Sequence changes in a minibinder for ribosome-recycling factor

The target is ribosome-recycling factor from Verrucomicrobiota: MSAEEILFEAEVTMDKSVDYMIHEFSSVRTGKASPALVENVDVEAYGSSMKLKQLALITTPEPRLLVVQPFDASTVRDIERALKESKIGIQPLVDGKLIRLPIPELSEERRKDLVKSLKQMAEEARVRVRANRRSAMEDAKKMEKAGEATEDQLRDMEAEIQKLTDRFVKSIDEHLERKDAEVMKV

The starting binder is: QPYPISLEEFLEQYRNLIDLIEEFKEKLKSAGGEEAENIRKIIRVLENGKKMLLEHYIEYLRSQ

Backbone model:
Amino acid sequence: MSAEEILFEAEVTMDKSVDYMIHEFSSVRTGKASPALVENVDVEAYGSSMKLKQLALITTPEPRLLVVQPFDASTVRDIERALKESKIGIQPLVDGKLIRLPIPELSEERRKDLVKSLKQMAEEARVRVRANRRSAMEDAKKMEKAGEATEDQLRDMEAEIQKLTDRFVKSIDEHLERKDAEVMKV
Amino acid sequence: QPYPISLEEFLEQYRNLIDLIEEFKEKLKSAGGEEAENIRKIIRVLENGKKMLLEHYIEYLRSQ
Repeated sequence: MSAEEILFEAEVTMDKSVDYMIHEFSSVRTGKASPALVENVDVEAYGSSMKLKQLALITTPEPRLLVVQPFDASTVRDIERALKESKIGIQPLVDGKLIRLPIPELSEERRKDLVKSLKQMAEEARVRVRANRRSAMEDAKKMEKAGEATEDQLRDMEAEIQKLTDRFVKSIDEHLERKDAEVMKV
Repeated sequence: QPYPISLEEFLEQYRNLIDLIEEFKEKLKSAGGEEAENIRKIIRVLENGKKMLLEHYIEYLRSQ
């Protein structure tokens, strides 16, 4: 394995480790009303299974209120039923032709718990990135030991591997800071 | 007061409705009886949804 291959592999594996964390962060809800909470709920209407976003305008008039306005008033009952049977955990309130979904406020205690979970996810990502660094350093040392790289080349490779590591750890820290602020802002 | 909706969010939703209308229009070409009547109703609903979304966006822009 060449020096370029070792560095490329290290970058790819570190990037995957950070991407995994970013995906985990996306599953952490902020407690704000968003159409994403309900838009993919399956509704049985017109003899067919359809997504809520195909049957209604979904709006957020207030930070903790979703309003569902059916395109066809005759589907209000079907939509209400689908929302009740869904795993969103919110009791729909029918108001004429509209359906209101009050979103519970996250307590300060719950927000702190979510931030604690975010910090744990970030630490796990840092552990993965550092394990990737260790593996790359071991490969570089094997290359030098096998006579395929000089001591000077090994030193250069180790410096580049550390530079990659520092960059990805910084990226983890920046993502954590942004997501932490988003959760606490509510 | 109309609820906030970004241009990007509006365009995405509007495009999705156009695509669905076309999909159901294609299905209608080979449908008959009760199935065809259900599809016609769905198309009418989606056309109304498209109008509602556009009116909402225009009203939001005017309120800015």

All structures here are computed, and the effect of each change is inferred from a predicted interface, not measured.

What happens when the starting binder takes E9F, L20V, N38D and L46R? Predicted binding is reduced, and the model finds no reliable placement for the binder. Leu20 had rested against the target's Gln54, while Asn38 and Leu46 only grazed the target and Glu9 had no lasting contact. The shorter valine or the new charges may fit poorly, but their effects cannot be separated.

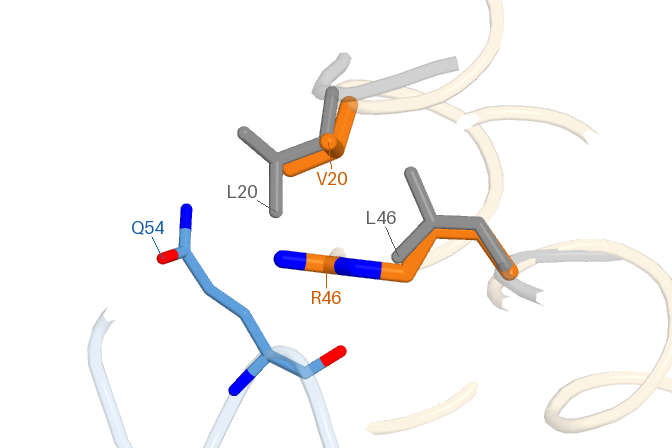
L46R and L20V near the target's Gln54, with old side chains in gray, new ones in orange and target residues in blue. Throughout, dashed lines are the polar contacts of just the one model drawn; the text counts only contacts that most of the models share.

How does the same parent sequence respond to N16D, L17I, F24Y and K50M? The result is expected to be a stronger binder, and it becomes the parent sequence. In the binder's first helix, position 17 loses its contact with the target's Phe71, and Tyr24 just reaches the target's Met50. Binder positions 16 and 50 make no steady contact, so the interface offers little explanation.

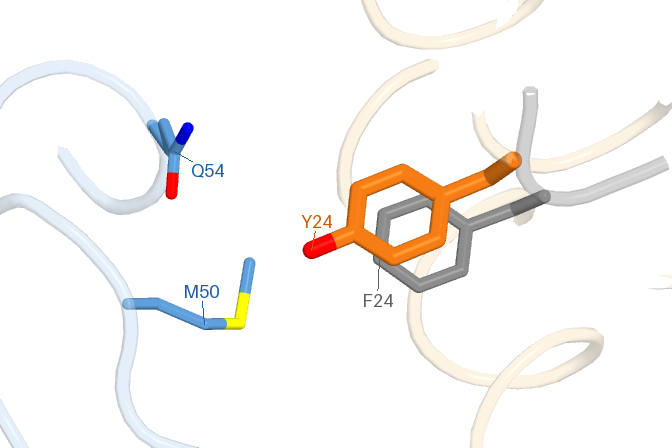
F24Y with the target's Met50 and Gln54.

What do Q13N, R15G and L46G do? Predicted binding is improved, and all three are carried forward. Asn13 now brushes the target's Leu57, Gly15 makes no contact, and Gly46 gives up a faint one with the target's Gln54. In the binder's second helix, Leu53 gains contact with Leu57, and Asn48 trades a hydrogen bond to the target's Phe71 backbone for packing against that residue. Smaller side chains may let the helices settle differently.

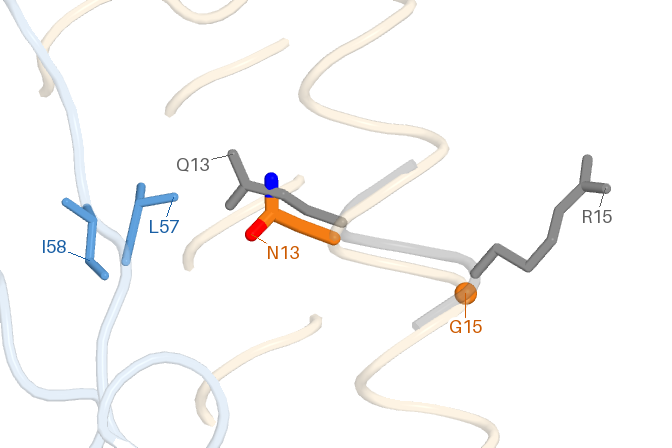
Q13N and R15G with the target's Leu57 and Ile58.

Is there room for V45M, N48V and G49L in the second helix? By the model, this variant is far less likely to bind, and it has no dependable pose. In the parent sequence, Val45 nestles against the target's Tyr46, Phe71 and Asp72, with Asn48 and Gly49 also beside Phe71. Added bulk could crowd this patch.

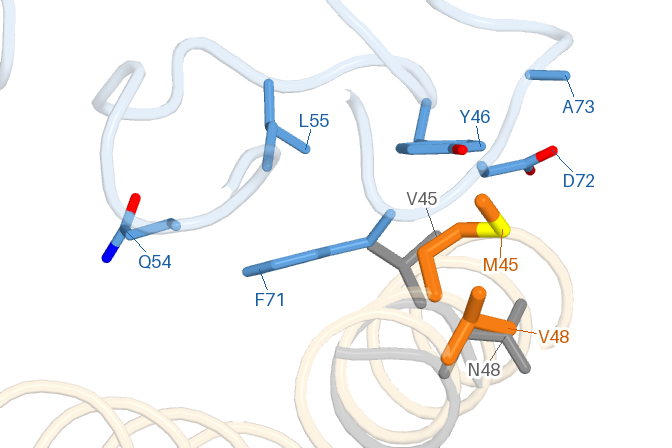
V45M and N48V laid onto the earlier pose, with the target's Tyr46, Phe71 and Asp72.

What about N13I, D16R and G49V? Predicted binding is sharply reduced, again without a trustworthy pose. Asn13, Asp16 and Gly49 had only skimmed the target's Leu57, Lys53 and Phe71, respectively. Arginine could be repelled by Lys53, and branched valine needs much more space than glycine.

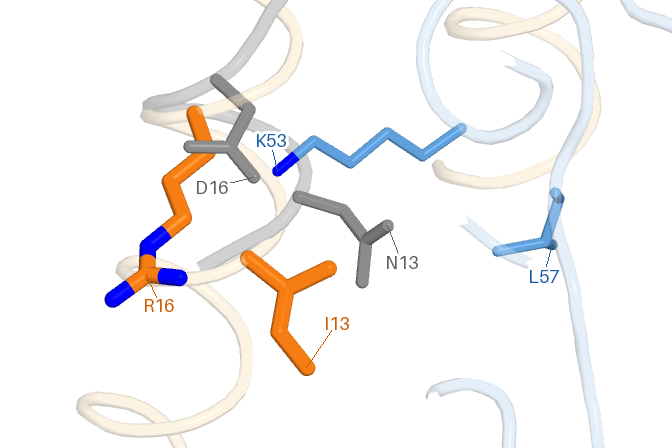
N13I and D16R laid onto the earlier pose, with the target's Lys53 and Leu57.

How does the pair Y24S and G49D fare? It is expected to give a much weaker binder, which the model cannot place with confidence. Serine removes a ring that lightly touched the target's Ser48, and aspartate puts a charge where Gly49 lay beside the target's Phe71.

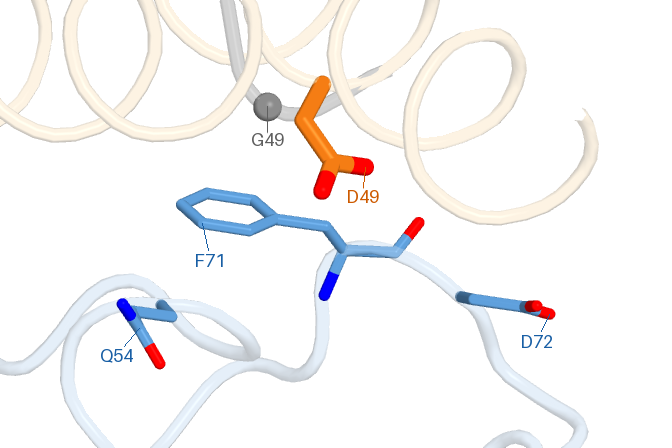
G49D with the target's Gln54, Phe71 and Asp72.

And Y3F with Y24H and G49N? Predicted binding falls steeply, and no convincing pose emerges. Tyr3, in the binder's opening loop, had lain against the target's Pro61 and Val67, while Tyr24 and Gly49 made only glancing contacts. Leucine, valine, aspartate and asparagine at position 49 have now all accompanied a lost pose. This suggests little room for a side chain there, although none was tried alone.

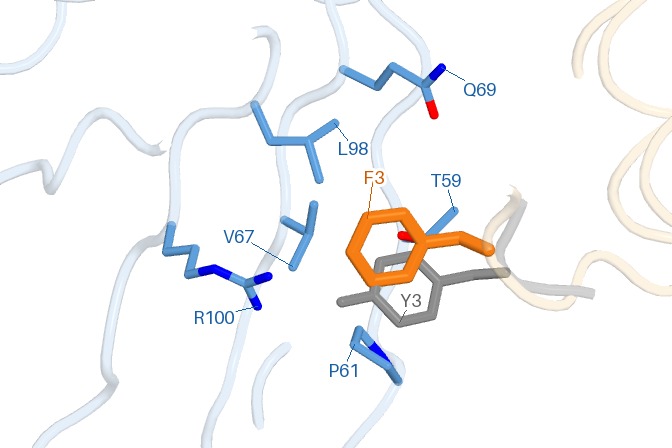
Y3F with the target's Thr59, Pro61 and Val67.

What if Y3F comes with D16N and I17F instead? This too is expected to be a much weaker binder. Phe3 keeps the contacts with the target's Pro61 and Val67, and Phe17 meets the target's Phe71, as Ile17 does in the parent sequence. Asn16 loses a light touch on the target's Lys53. The binder's Val45, Asn48 and Leu53 also come away from Asp72, Phe71 and Leu57, respectively, perhaps because the larger residue at 17 displaces the second helix.

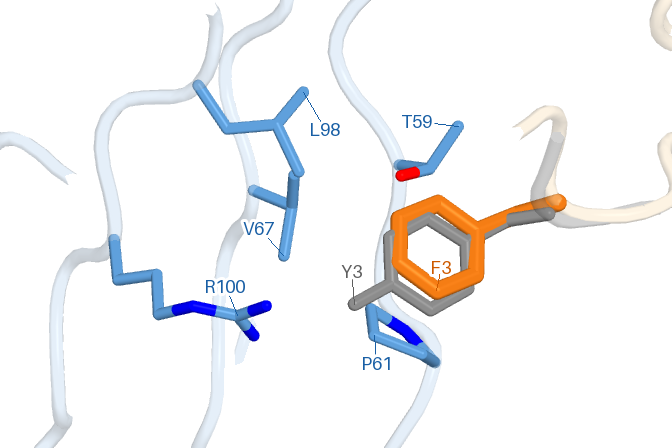
Y3F with the target's Pro61, Val67 and Arg100.

Do N13V and I17H suit the first helix? The variant is less likely to bind, by the model. His17 still lies against the target's Phe71, though it is a more polar partner than isoleucine, and Val13 no longer reaches the target's Leu57. The binder's Tyr3 and Leu53 also lose touch with Pro61 and Leu57, respectively.

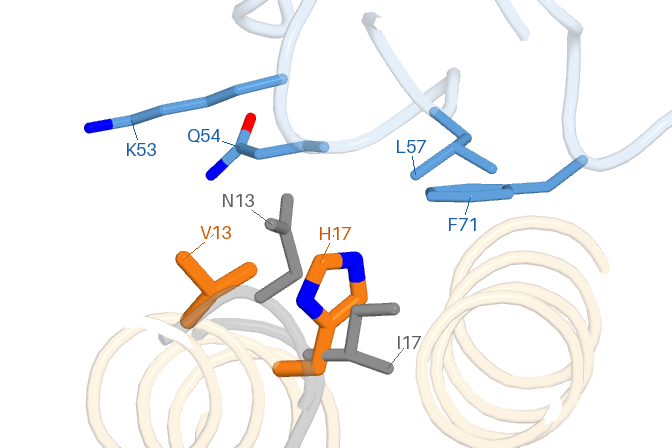
I17H and N13V with the target's Leu57 and Phe71.

What comes of Y24K, K41R and I42V? Predicted binding is reduced. In the second helix, Arg41 still meets the target's Tyr46, and Val42 still meets both Tyr46 and Met50. Lys24 makes no steady contact, and the binder's Asn48 slips off Phe71. Losing a ring at 24 and a methyl group at 42 may leave this hydrophobic patch less well covered.

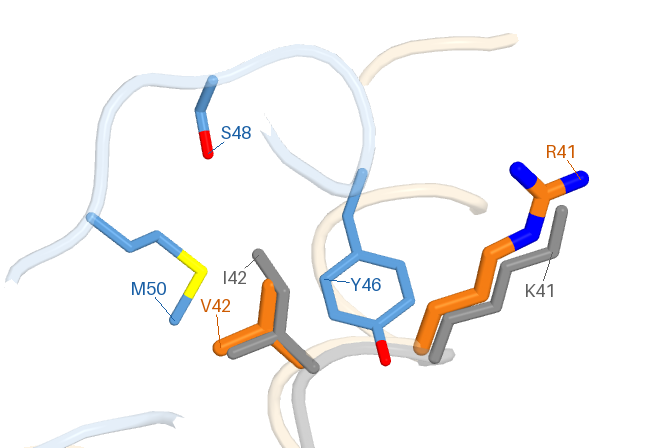
I42V and K41R with the target's Tyr46, Ser48 and Met50.

What does a step combining I17W, L20A, K41Q and V45A bring? The model makes this variant much less likely to bind. Trp17 spans the target's Gln54 and Phe71, Ala20 lets go of Gln54, and Gln41 stays on the target's Tyr46. Ala45 keeps Tyr46 but loses Phe71 and Asp72, and the binder's Asn48 leaves Phe71 too. Alanine seems too small to bridge the residues that valine held.

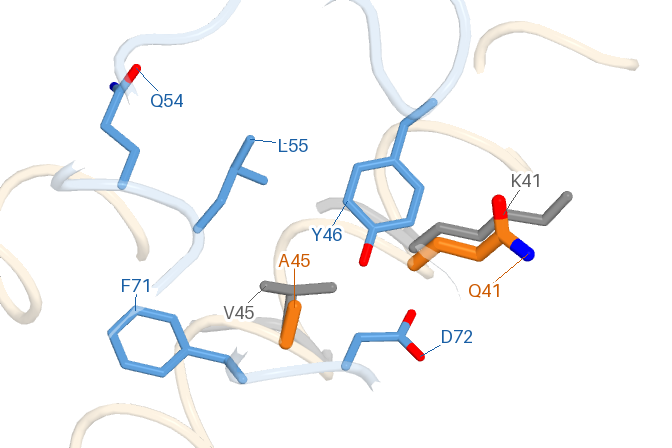
V45A and K41Q with the target's Tyr46, Phe71 and Asp72.

How does L20A behave alongside Y14W? This design is expected to be a stronger binder, and it is the new parent sequence. Ala20 touches the target's Gln54 as leucine did, and position 14 remains out of contact. The gains lie elsewhere: the binder's Tyr3 hydrogen bonds to the target's Thr59, Ile5 rests on that threonine, and Glu9 hydrogen bonds to the target's Thr60 backbone. The binder's Asn48 and His56 stop packing against Phe71 and Leu57. The first helix may have reseated, though neither replacement can take sole credit.

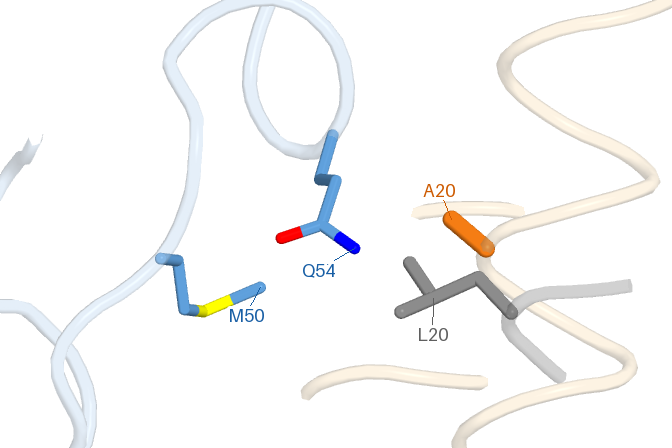
L20A with the target's Met50 and Gln54.

What follows from E9V, N13M and G46H? Predicted binding is greatly reduced. Valine loses Glu9's contact with the target's Thr59 and its hydrogen bonds to Thr60. Met13 still touches the target's Leu57 but lacks Asn13's bond to the Ile58 backbone, and His46 merely grazes Met50 and Gln54. The binder's Ile5 leaves Thr59, and Tyr3 bonds to Arg100 instead of Thr59. Nonpolar side chains appear to be poor substitutes along this stretch of exposed backbone.

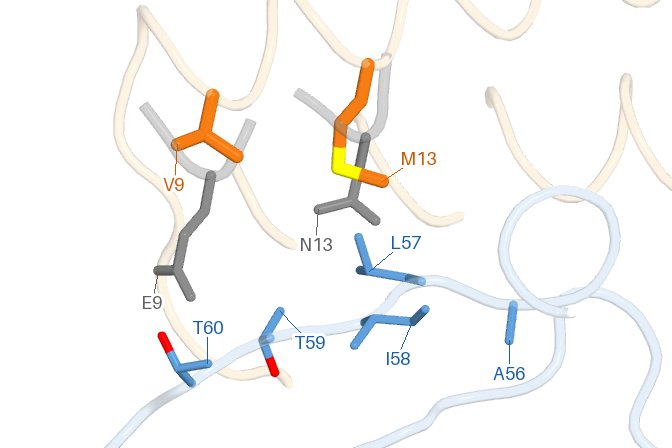
N13M and E9V with the target's Leu57, Ile58, Thr59 and Thr60.

How do I17V, Y24L, M52A and L53R work together? They are expected to make a far weaker binder, in a shifted pose. Val17 and Leu24 lose the target's Phe71 and Met50, respectively. Ala52 retains Phe71 but not Met52's reach to Gln69 and Pro70. Arg53 abandons the target's Leu57 for Phe71 and a hydrogen bond to the target's Lys53 backbone. The opening loop's hold on Thr59 also goes, and new contacts elsewhere apparently do not make up for the lost packing.

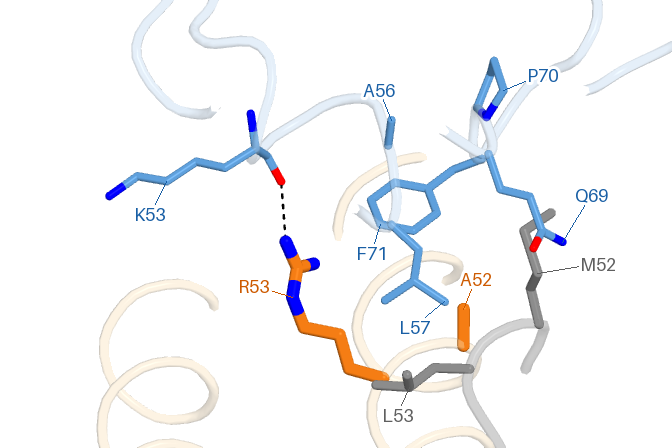
M52A and L53R with the target's Lys53, Leu57, Gln69, Pro70 and Phe71.

What is the effect of N13E, W14Y, Y24F and H56Y? By the model, binding becomes much less likely. Glu13 loses the target's Leu57 and Ile58, and unlike asparagine it cannot donate a side-chain hydrogen bond. Phe24 drops away from the target's Met50, and Tyr14 makes no contact. Tyr56 exchanges histidine's bond to the target's Gln69 for packing on Leu57 and Thr59, where it may compete with the binder's Tyr3 and Ile5, whose bond and packing there are lost.

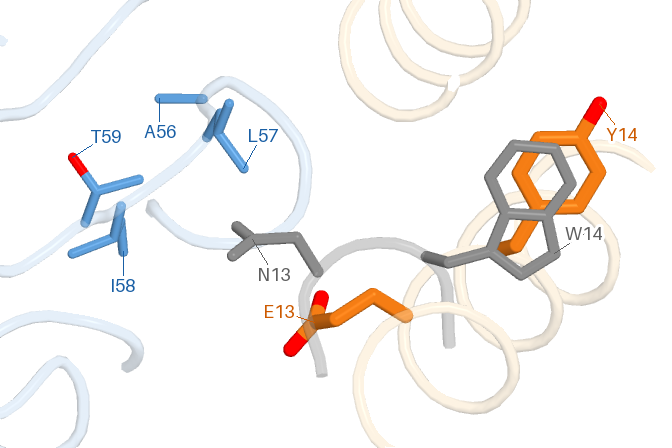
N13E and W14Y with the target's Leu57, Ile58 and Thr59.

And what of E9K, I17F, K41N and L53I? Predicted binding drops a long way, and the pose moves. Phe17 and Asn41 keep their target partners, Phe71 and Tyr46, but Ile53 loses the target's Leu57. Lys9 makes none of glutamate's contacts with Thr59 and Thr60, and the opening loop again loses its grip on Thr59. Both replacements tried for Glu9 in this parent sequence coincide with that loss, suggesting that it helps anchor the region.

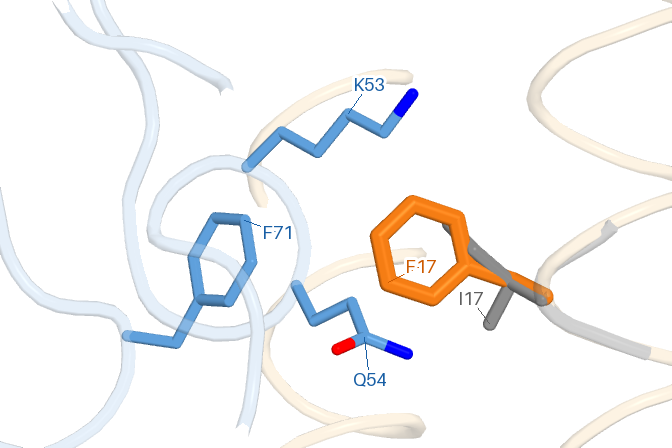
I17F with the target's Lys53, Gln54 and Phe71, with the old binder laid onto the new pose.

The best design is the parent sequence reached with Y14W and L20A, which also carries N16D, L17I, F24Y, K50M, Q13N, R15G and L46G. It has a confidently modelled interface and is expected to bind far more strongly than the starting binder. Its sequence is: QPYPISLEEFLENWGDIIDAIEEYKEKLKSAGGEEAENIRKIIRVGENGMKMLLEHYIEYLRSQ

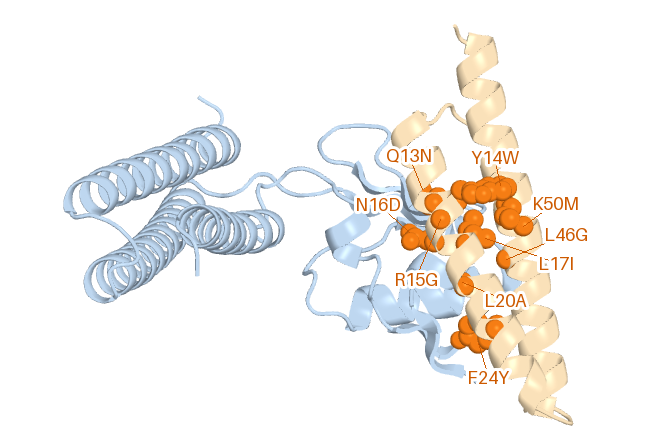
The final complex, with the target in pale blue, the binder in pale orange and side chains that differ from the start as orange spheres.

The predictions favor a binder that covers the target's hydrophobic residues with closely fitted side chains. Ile17, Val45 and Met52 surround the target's Phe71, and Leu53 covers its Leu57. Lys41, Ile42 and Val45 lie against its Tyr46, while Tyr24 and Ile42 meet its Met50. Small residues suit binder positions 20 and 46, and above all 49, where glycine is preferred.

They also favor polar partners around that core: Tyr3 for the target's Thr59, supported by nonpolar Ile5, Glu9 for Thr60, Asn13 for the Ile58 backbone, Asn48 for the Phe71 backbone and His56 for Gln69. Since the replacements always came in groups, each preference is an inference. The predictions argue against a side chain at 49, rings at 17, shrinking Val45 or Met52, and giving up the hydrogen bonds of Glu9 and Asn13.